How can an antibody grip a surface where greasy side chains, exposed backbone and charges of both signs lie side by side? That is the problem posed by this site on an IclR helix-turn-helix domain-containing protein from Actinomadura. All structures and outcomes here are computed predictions, and real binding may differ.

The target sequence: MASEKQSMVRSLQRGLQLMNAVGEQGPVHAKQLARHTGVPLATVYHLLRTLLHDRYVVRLGDGSYVLGPALHAAHGGSTRYAVAAMDAKRCEI

The starting antibody variable domains: VH: EVQLVESGGGLVQPDGSLRLSCAVSGYSISDSPPLNWIRQAPGKGLEWVASVFKDDEKFYNPSVKGRITISRDDSKNTFYLQMNSLRAEDTAVYYCARPGGKDFYKGLGVWGQGTLVTVSS VL: DIQLTQSPSSLSASVGDRVTITCRASQSLLYRGKNYLNWYQQKPGKAPKLLIYAASSLQSGVPSRFSGSGSGTDFTLTISSLQPEDFATYYCQQNLLLPLTFGQGTKVEIK

Computed backbone of the complex, before any changes:
């Protein structure tokens, strides 16, 4: 139990938590993400920089965040998953 | 009536600094939709420079990152664009602009008249 | 970054002509049922003026001879009957993603 938690990489766990929050709450601003996740705002911006670089999130023209196209690419463009993601249109940005 | 008035343009030497102002009337900037800075080099097209959004969140064009900073003074109802380490390619008319309402999808419905910045030795 | 390419770069037309200008985006501008593509008119020495937002919605105070169409990556601005005051440069602009980007412009000259 404790040894499994010691093997997790905290920054990765927080990054995944952030991606889940963006998917659930999007379009969402960084301060809202910090409130929702409990991750400090400075850390949210650091994680968003990485997620933006690799296109797991994108920044809309109003400064809010949504899920980016890297998730669609990770699914290999499956038609089954693409239909579900296309309803939200988050993966095509 | 909502109005935006830019000022502070002029002639400046390379590597110099200049502060532009966008004076706002017709609404309080503390309640406002985002404010954008757009520039246009002589004879060229339009280029987005920077935006400030609610809660003072700011974003910059990579071409100007590190040299340009947006700030605001709510008591003067004014936004500022601080420009440092100026280069010849920064020569342009600088506009402030915003959406006409709170709906982001509506484009930039309100513009100032522009202020000219010339960077030359 | 989303690149916008306008066509043509310039055109000449007579008063009364129908004028069309196209804008192509490097990726789709359709998001949750809206196309994040705007059109501006700019006359020499003046600030740009918003004509069309969300691809096809006419801005308040803009004459009805202006219209916008298209979806996704391909958009068109149409002036149904060109007037002398329509001499200007026209820009498309996307506001879906930061950085905000503009087309290179289309100069419309009246013969």
């Amino acid at each position: 139990m404790a040894s499994e938690k010691q093997s997790m990489v905290r920054s990765l766990q927080r990054g995944l938590q952030l991606m889940n929050a963006v998917g659930e709450q999007g379009p969402v601003h960084a301060k809202q993400l910090a409130r929702h996740t409990g991750v400090p705002l400075a850390t949210v911006y650091h994680l968003l920089r990485t997620l933006l670089h690799d296109r797991y999130v994108v920044r809309l023209g109003d400064g809010s965040y949504v899920l980016g196209p890297a998730l669609h690419a990770a699914h290999g463009g499956s038609t089954r998953y693409a239909v579900a993601a296309m309803d939200a249109k988050r993966c095509e940005i | 009536e909502v109005q935006l008035v830019e000022s502070g343009g002029g002639l400046v030497q390379p590597d110099g600094s200049l502060r532009l102002s966008c004076a706002v009337s017709g609404y309080s900037i503390s309640d406002s939709p985002p404010l954008n800075w757009i520039r246009q080099a002589p004879g060229k097209g339009l280029e987005w420079v920077a935006s400030v959004f609610k809660d003072d969140e700011k974003f910059y064009n990579p071409s100007v990152k590190g040299r340009i900073t947006i700030s605001r003074d709510d008591s003067k109802n004014t936004f500022y664009l601080q420009m440092n380490s100026l280069r010849a390619e920064d020569t342009a008319v600088y506009y402030c602009a915003r959406p006409g309402g709170k709906d982001f999808y509506k484009g930039l419905g309100v513009w100032g008249q522009g202020t000219l910045v010339t960077v030359s030795s | 970054d989303i690149q916008l390419t306008q066509s043509p770069s310039s055109l000449s037309a007579s008063v009364g002509d129908r004028v069309t200008i196209t804008c192509r985006a490097s990726q789709s501008l359709l998001y949750r049922g809206k196309n994040y593509l705007n059109w501006y008119q700019q006359k020499p020495g003046k600030a740009p003026k918003l004509l069309i937002y969300a691809a096809s919605s006419l801005q308040s105070g803009v004459p009805s001879r202006f219209s916008g169409s298209g979806s996704g990556t391909d958009f068109t601005l149409t002036i149904s009957s060109l007037q002398p005051e329509d001499f200007a440069t026209y820009y498309c602009q996307q506001n879906l993603l930061l950085p905000l980007t503009f087309g290179q412009g289309t100069k419309v000259e009246i013969k």

Numbering runs sequentially along each chain. Antibody residues are marked heavy-chain or light-chain, and unmarked residues are the target's. Each mutant is compared with the parent sequence, the best design so far, which is replaced only when a mutant scores above it.

Problem: Heavy-chain Glu57, in CDR-H2, lies against the target's Tyr45 and hydrogen-bonds to it. What does reversing its charge with E57K do?

Solution: The mutant scores below the parent sequence and has no reliable predicted placement. Lysine cannot accept a hydrogen bond as glutamate does, which may explain the loss.

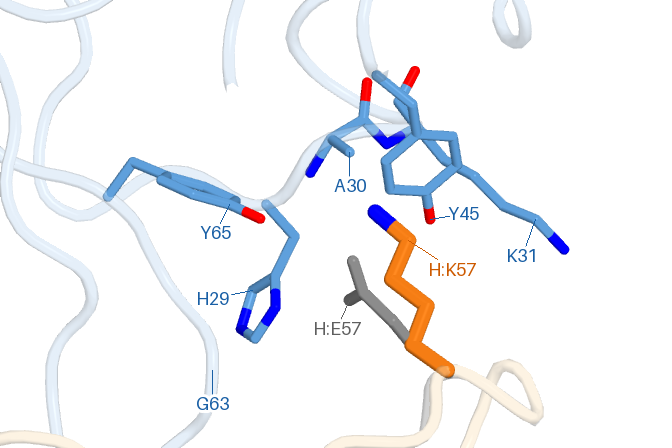
Heavy-chain E57K near Lys31, Tyr45 and Tyr65, with the old side chain gray, the new one orange and target residues blue. These views use one predicted model apiece and draw its polar contacts as dashes; some don't hold up in repeat predictions, and the text doesn't count them.

Problem: Heavy-chain Phe104, in CDR-H3, rests on the target loop at Gly61 and Asp62. How does adding a hydroxyl through F104Y fare?

Solution: It scores below the parent sequence, and the docking becomes uncertain. Perhaps the hydroxyl must shed water without finding a partner.

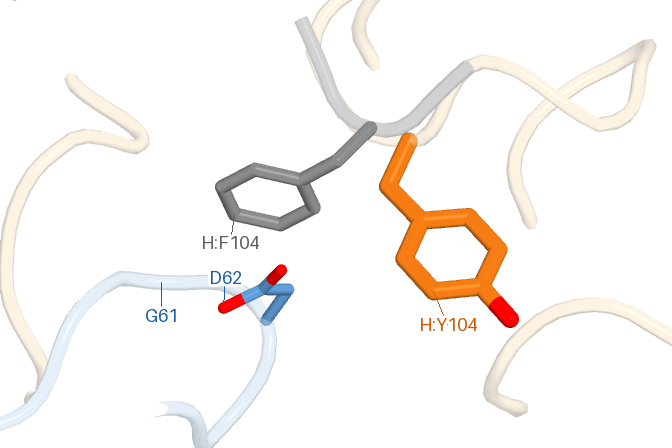
Heavy-chain F104Y beside Gly61 and Asp62.

Problem: Light-chain Asn95, in CDR-L3, only grazes Gly61. What happens when N95F puts a large ring there?

Solution: This mutant scores below the parent sequence. No dependable complex emerges, so crowding of the antibody loop is only a guess.

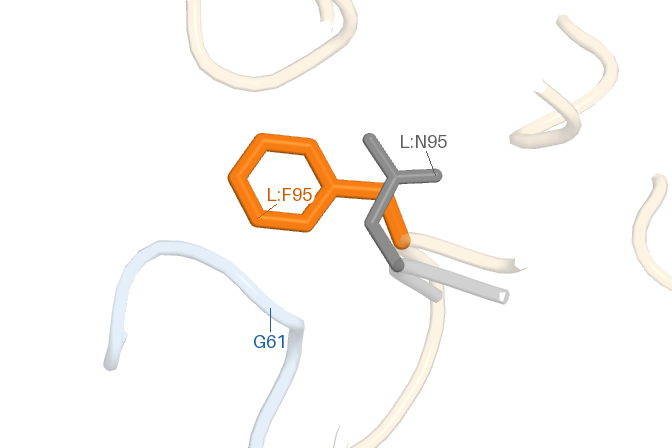
Light-chain N95F near Gly61.

Problem: Heavy-chain Asp103, in CDR-H3, makes no lasting contact with the target. Does D103S matter?

Solution: It does, scoring below the parent sequence and leaving the placement in doubt. Direct contacts do not explain why.

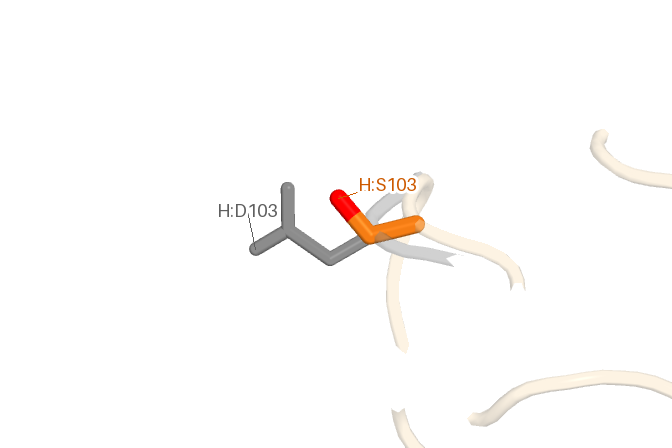
Heavy-chain D103S, with no target residue close enough to show.

Problem: Light-chain Leu30, in CDR-L1, also lacks a consistent target partner. What follows from the more polar L30H?

Solution: The two designs score about level, so leucine stays. Histidine finds no regular partner either, which probably accounts for the tolerance.

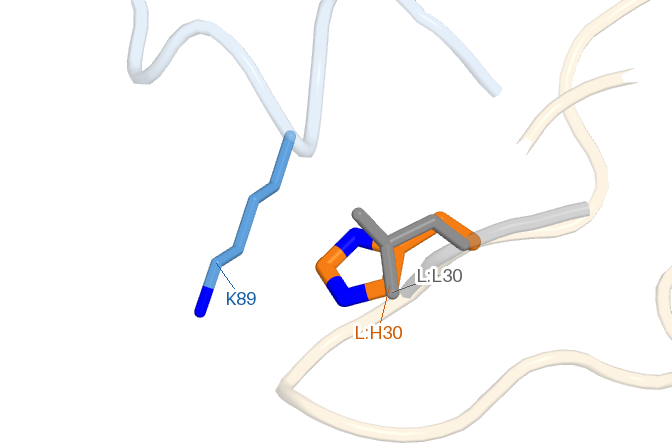
Light-chain L30H with Lys89.

Problem: Next door, light-chain Tyr31 leans on Leu60 and Ile93. What if Y31E trades the ring for an acid?

Solution: Glutamate scores below tyrosine, with no trustworthy docking. A charged group is presumably a poor companion for these hydrocarbon side chains.

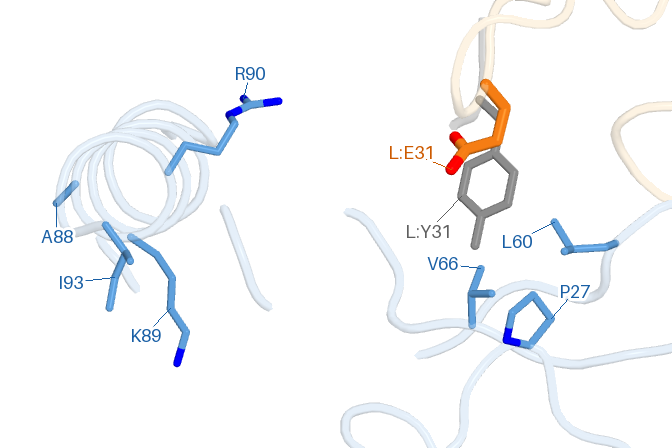
Light-chain Y31E near Leu60, Val66 and Ile93.

Problem: Return to light-chain Asn95, at the fringe of Gly61. How does a smaller polar residue, N95S, compare?

Solution: It scores below the parent sequence, and its placement is unclear. Since both larger and smaller replacements lose ground, asparagine may help shape CDR-L3, whose backbone hydrogen-bonds to the target's.

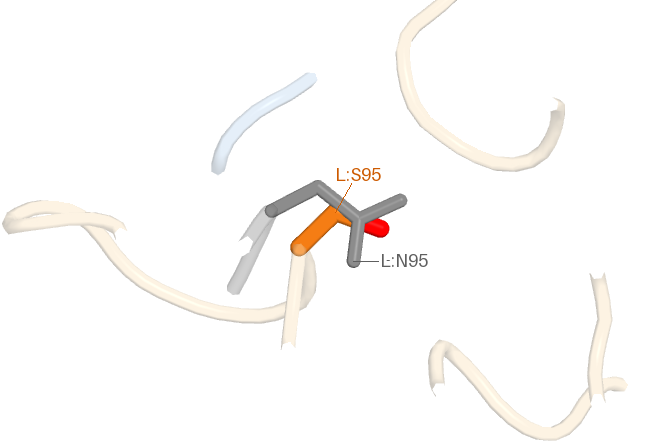
Light-chain N95S, with no target residue in range.

Problem: Heavy-chain Asp55, in CDR-H2, touches Lys31 and shares a backbone hydrogen bond with it. What does one extra methylene, D55E, change?

Solution: The mutant scores above the parent sequence and replaces it. Glutamate keeps the Lys31 contacts and forms a salt bridge with Arg35, while the antibody shifts and heavy-chain Glu57 gains a hydrogen bond to His29. Longer reach toward this positively charged helix plausibly helps, as may the shift itself.

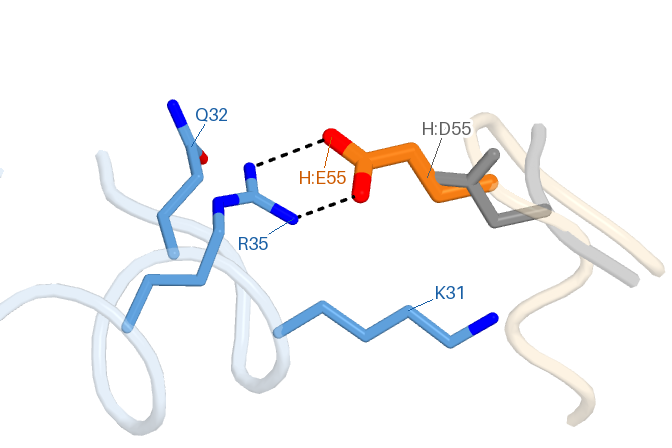
Heavy-chain D55E beside Lys31, Gln32 and Arg35.

Problem: Heavy-chain Phe59, in CDR-H2, sits against the target's Arg59 and Gly63. Where does F59R land?

Solution: It scores far below the parent sequence, without a credible complex. Losing the ring while bringing a positive charge near Arg59 is the likely cost.

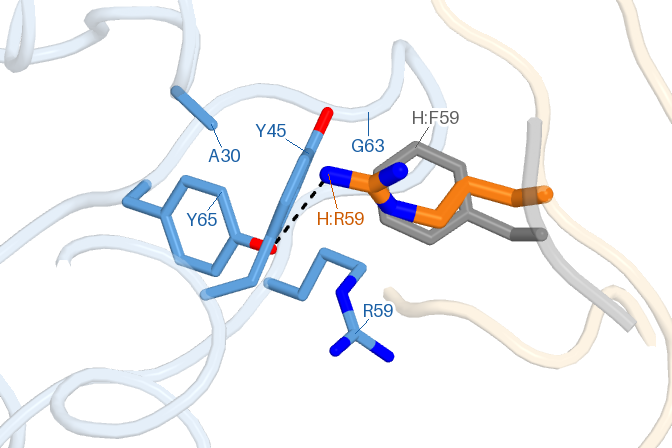
Heavy-chain F59R among Tyr45, Arg59, Gly63 and Tyr65.

Problem: Heavy-chain Pro34, in CDR-H1, has no regular contact with the target. What does P34I bring?

Solution: The mutant scores about even with the parent sequence and is set aside. Isoleucine makes no lasting contact either, and heavy-chain Phe53 loses touch with Gly61 at no apparent cost.

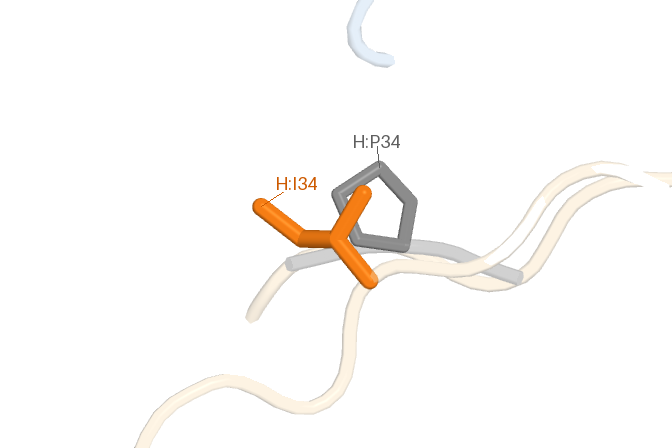
Heavy-chain P34I, with no target residue near enough to draw.

Problem: Heavy-chain Asp56, in CDR-H2, just brushes Lys31. What happens when D56G removes its side chain?

Solution: Glycine scores far below aspartate, and the docking is unresolved. So faint a contact hardly explains this, but glycine may loosen the loop, or the lost charge may matter near Lys31.

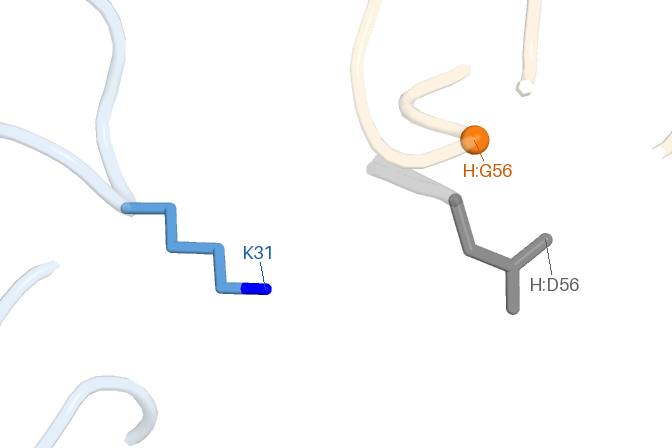
Heavy-chain D56G near Lys31.

Problem: Light-chain Leu98, in CDR-L3, nestles against Arg59 and Gly61, and its backbone hydrogen-bonds to that of Arg59. How does L98H do?

Solution: This mutant scores far below the parent sequence and cannot be placed reliably. A polar ring may fit badly enough to disturb the backbone pairing too.

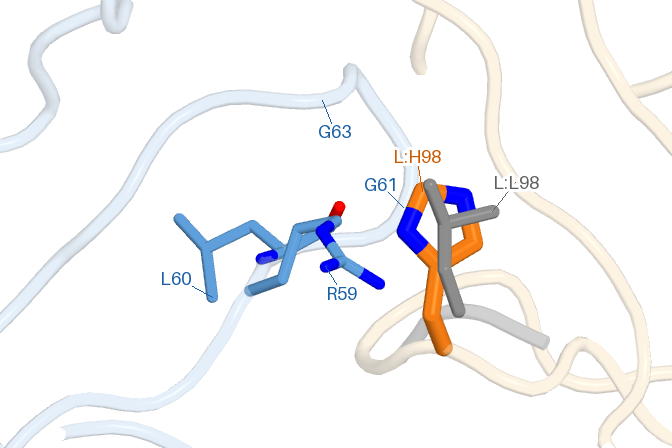
Light-chain L98H beside Arg59, Leu60 and Gly61.

Problem: Heavy-chain Phe53, in CDR-H2, covers Gly61, Asp62 and Gly63. What comes of shrinking it with F53S?

Solution: Serine scores above phenylalanine and is carried forward. It only skims His29 and Asp62, while heavy-chain Glu55 settles against His29 and gives up its Arg35 salt bridge. The ring may have been crowding this loop: a contact is not always a benefit.

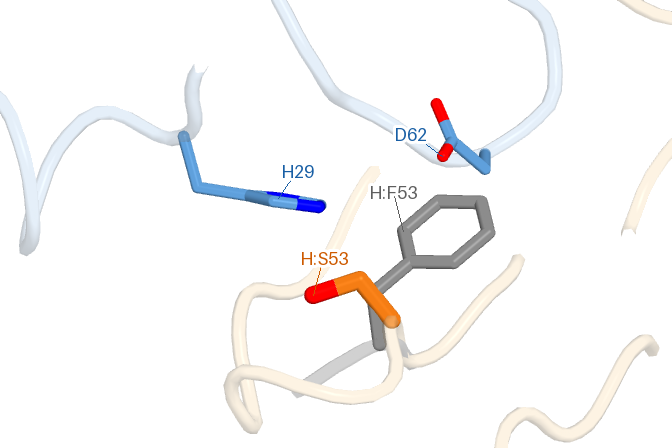
Heavy-chain F53S near His29 and Asp62.

Problem: Heavy-chain Ser53 now lightly meets His29 and Asp62. Does removing its hydroxyl with S53A make a difference?

Solution: Alanine scores about the same, so serine remains. Alanine grazes Asp62, heavy-chain Lys54 meets His29, and heavy-chain Glu55 leaves His29 to rest on Lys31 and bridge to Arg35 again. Small size seems to matter more than the hydroxyl.

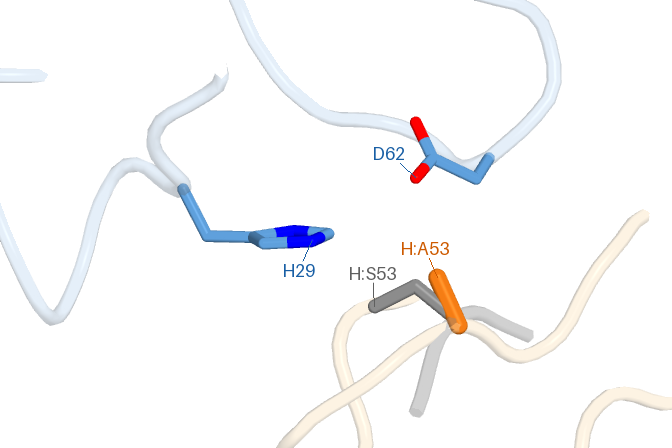
Heavy-chain S53A with His29 and Asp62.

Problem: Heavy-chain Phe59 still lies on Arg59 and Gly63. What about F59Y, which keeps the ring and adds a hydroxyl?

Solution: It scores far below the parent sequence. Tyrosine retains both contacts and hydrogen-bonds to the Gly63 backbone, but heavy-chain Glu57 swaps its hydrogen bond to Tyr45 for one to the Lys31 backbone. That rearrangement may cost more than the new bonds repay.

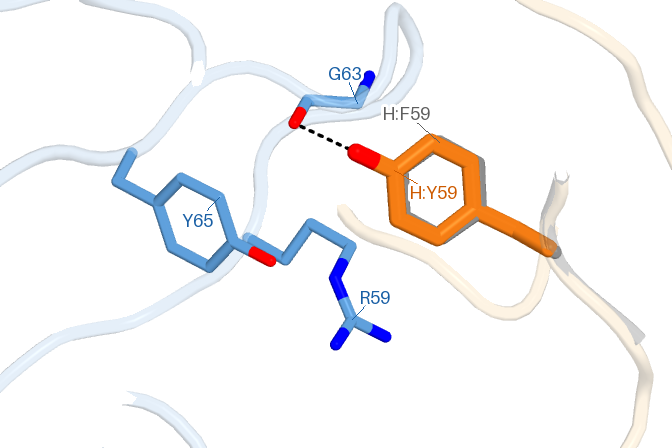
Heavy-chain F59Y beside Arg59, Gly63 and Tyr65.

Problem: Heavy-chain Phe104 now spans Leu60, Gly61 and Asp62. How does a positive charge, F104R, fare here?

Solution: The mutant scores on a par with the parent sequence and is not kept. Arginine touches Pro27 and forms a salt bridge with Asp62, which heavy-chain Pro34 now also meets. The charge pair apparently offsets the lost packing on Leu60 and Gly61.

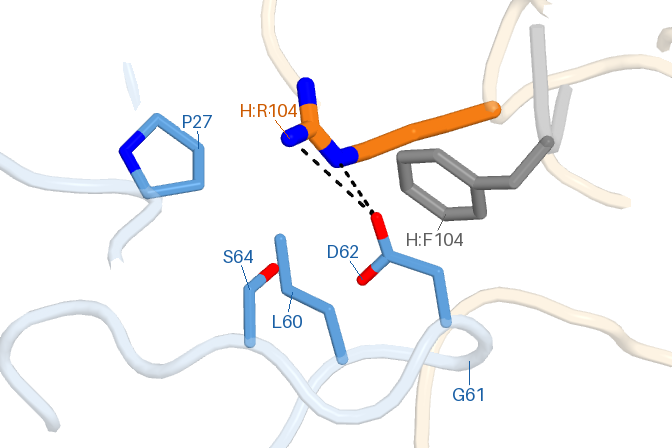
Heavy-chain F104R among Pro27, Leu60, Gly61 and Asp62.

Problem: What if F59W replaces heavy-chain Phe59, against Arg59 and Gly63, with a larger aromatic?

Solution: Tryptophan scores far below phenylalanine. It keeps both partners, but the antibody moves, separating heavy-chain Glu55 from His29 and light-chain Leu97 from Val58. All the replacements tried here are longer or bulkier, suggesting a space that phenylalanine already fills.

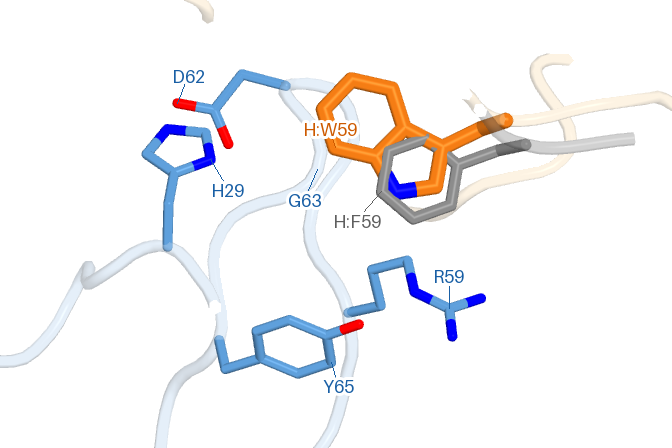
Heavy-chain F59W near His29, Arg59, Gly63 and Tyr65.

Problem: Heavy-chain Pro34 still has no consistent target partner in the parent sequence. What does P34I do with heavy-chain Ser53 present?

Solution: Now it scores above the parent sequence and is adopted. Isoleucine rests against Asp62. Only F53S distinguishes this background from the earlier attempt, so removing that ring probably lets isoleucine reach the target loop.

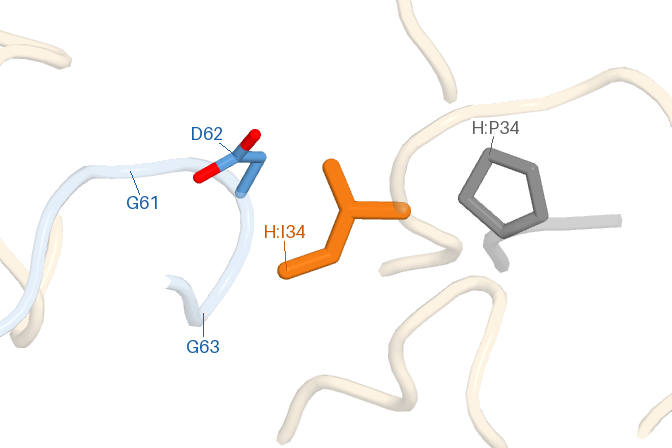
Heavy-chain P34I beside Gly61, Asp62 and Gly63.

The best design overall carries the heavy-chain mutations P34I, F53S and D55E. It scores far above the start, and its interface is predicted with moderate confidence.

Its sequence: VH: EVQLVESGGGLVQPDGSLRLSCAVSGYSISDSPILNWIRQAPGKGLEWVASVSKEDEKFYNPSVKGRITISRDDSKNTFYLQMNSLRAEDTAVYYCARPGGKDFYKGLGVWGQGTLVTVSS VL: DIQLTQSPSSLSASVGDRVTITCRASQSLLYRGKNYLNWYQQKPGKAPKLLIYAASSLQSGVPSRFSGSGSGTDFTLTISSLQPEDFATYYCQQNLLLPLTFGQGTKVEIK

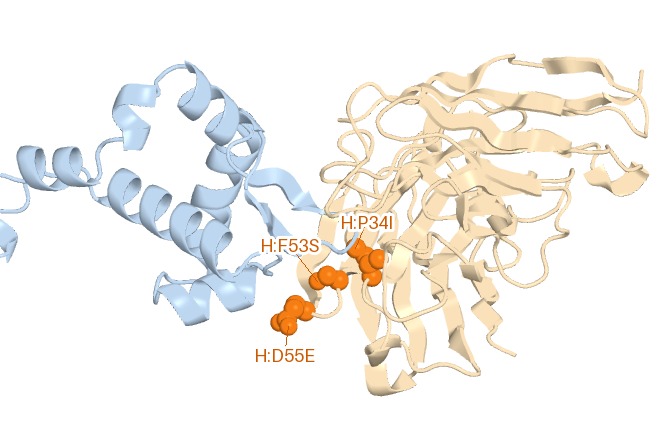
The final complex, with the target pale blue, the antibody pale orange and side chains that differ from the start as orange spheres.

What, then, does this target want? Along its strands, the predictions favor hydrophobic cover: light-chain Tyr31 on Leu60 and Val66, light-chain Leu97 on Val58 and Leu60, and light-chain Leu98 on Arg59. Backbone hydrogen bonds join light-chain Leu96 to Gly61 and light-chain Leu98 to Arg59.

Around the target's Gly61 to Gly63 loop, they favor phenylalanine at heavy-chain 59 and a small residue at heavy-chain 53 paired with heavy-chain Ile34. Heavy-chain 104 accepts phenylalanine or arginine. Acids suit the polar flank, with heavy-chain Glu55 by His29 and Lys31, and heavy-chain Glu57 by Tyr45 and Tyr65.

The predictions discourage enlarging heavy-chain Phe59, adding a hydroxyl to heavy-chain Phe104, reversing the charge of heavy-chain Glu57, and putting glutamate at light-chain 31 or histidine at light-chain 98. They also favor keeping light-chain Asn95, heavy-chain Asp56 and heavy-chain Asp103, little as these touch the target.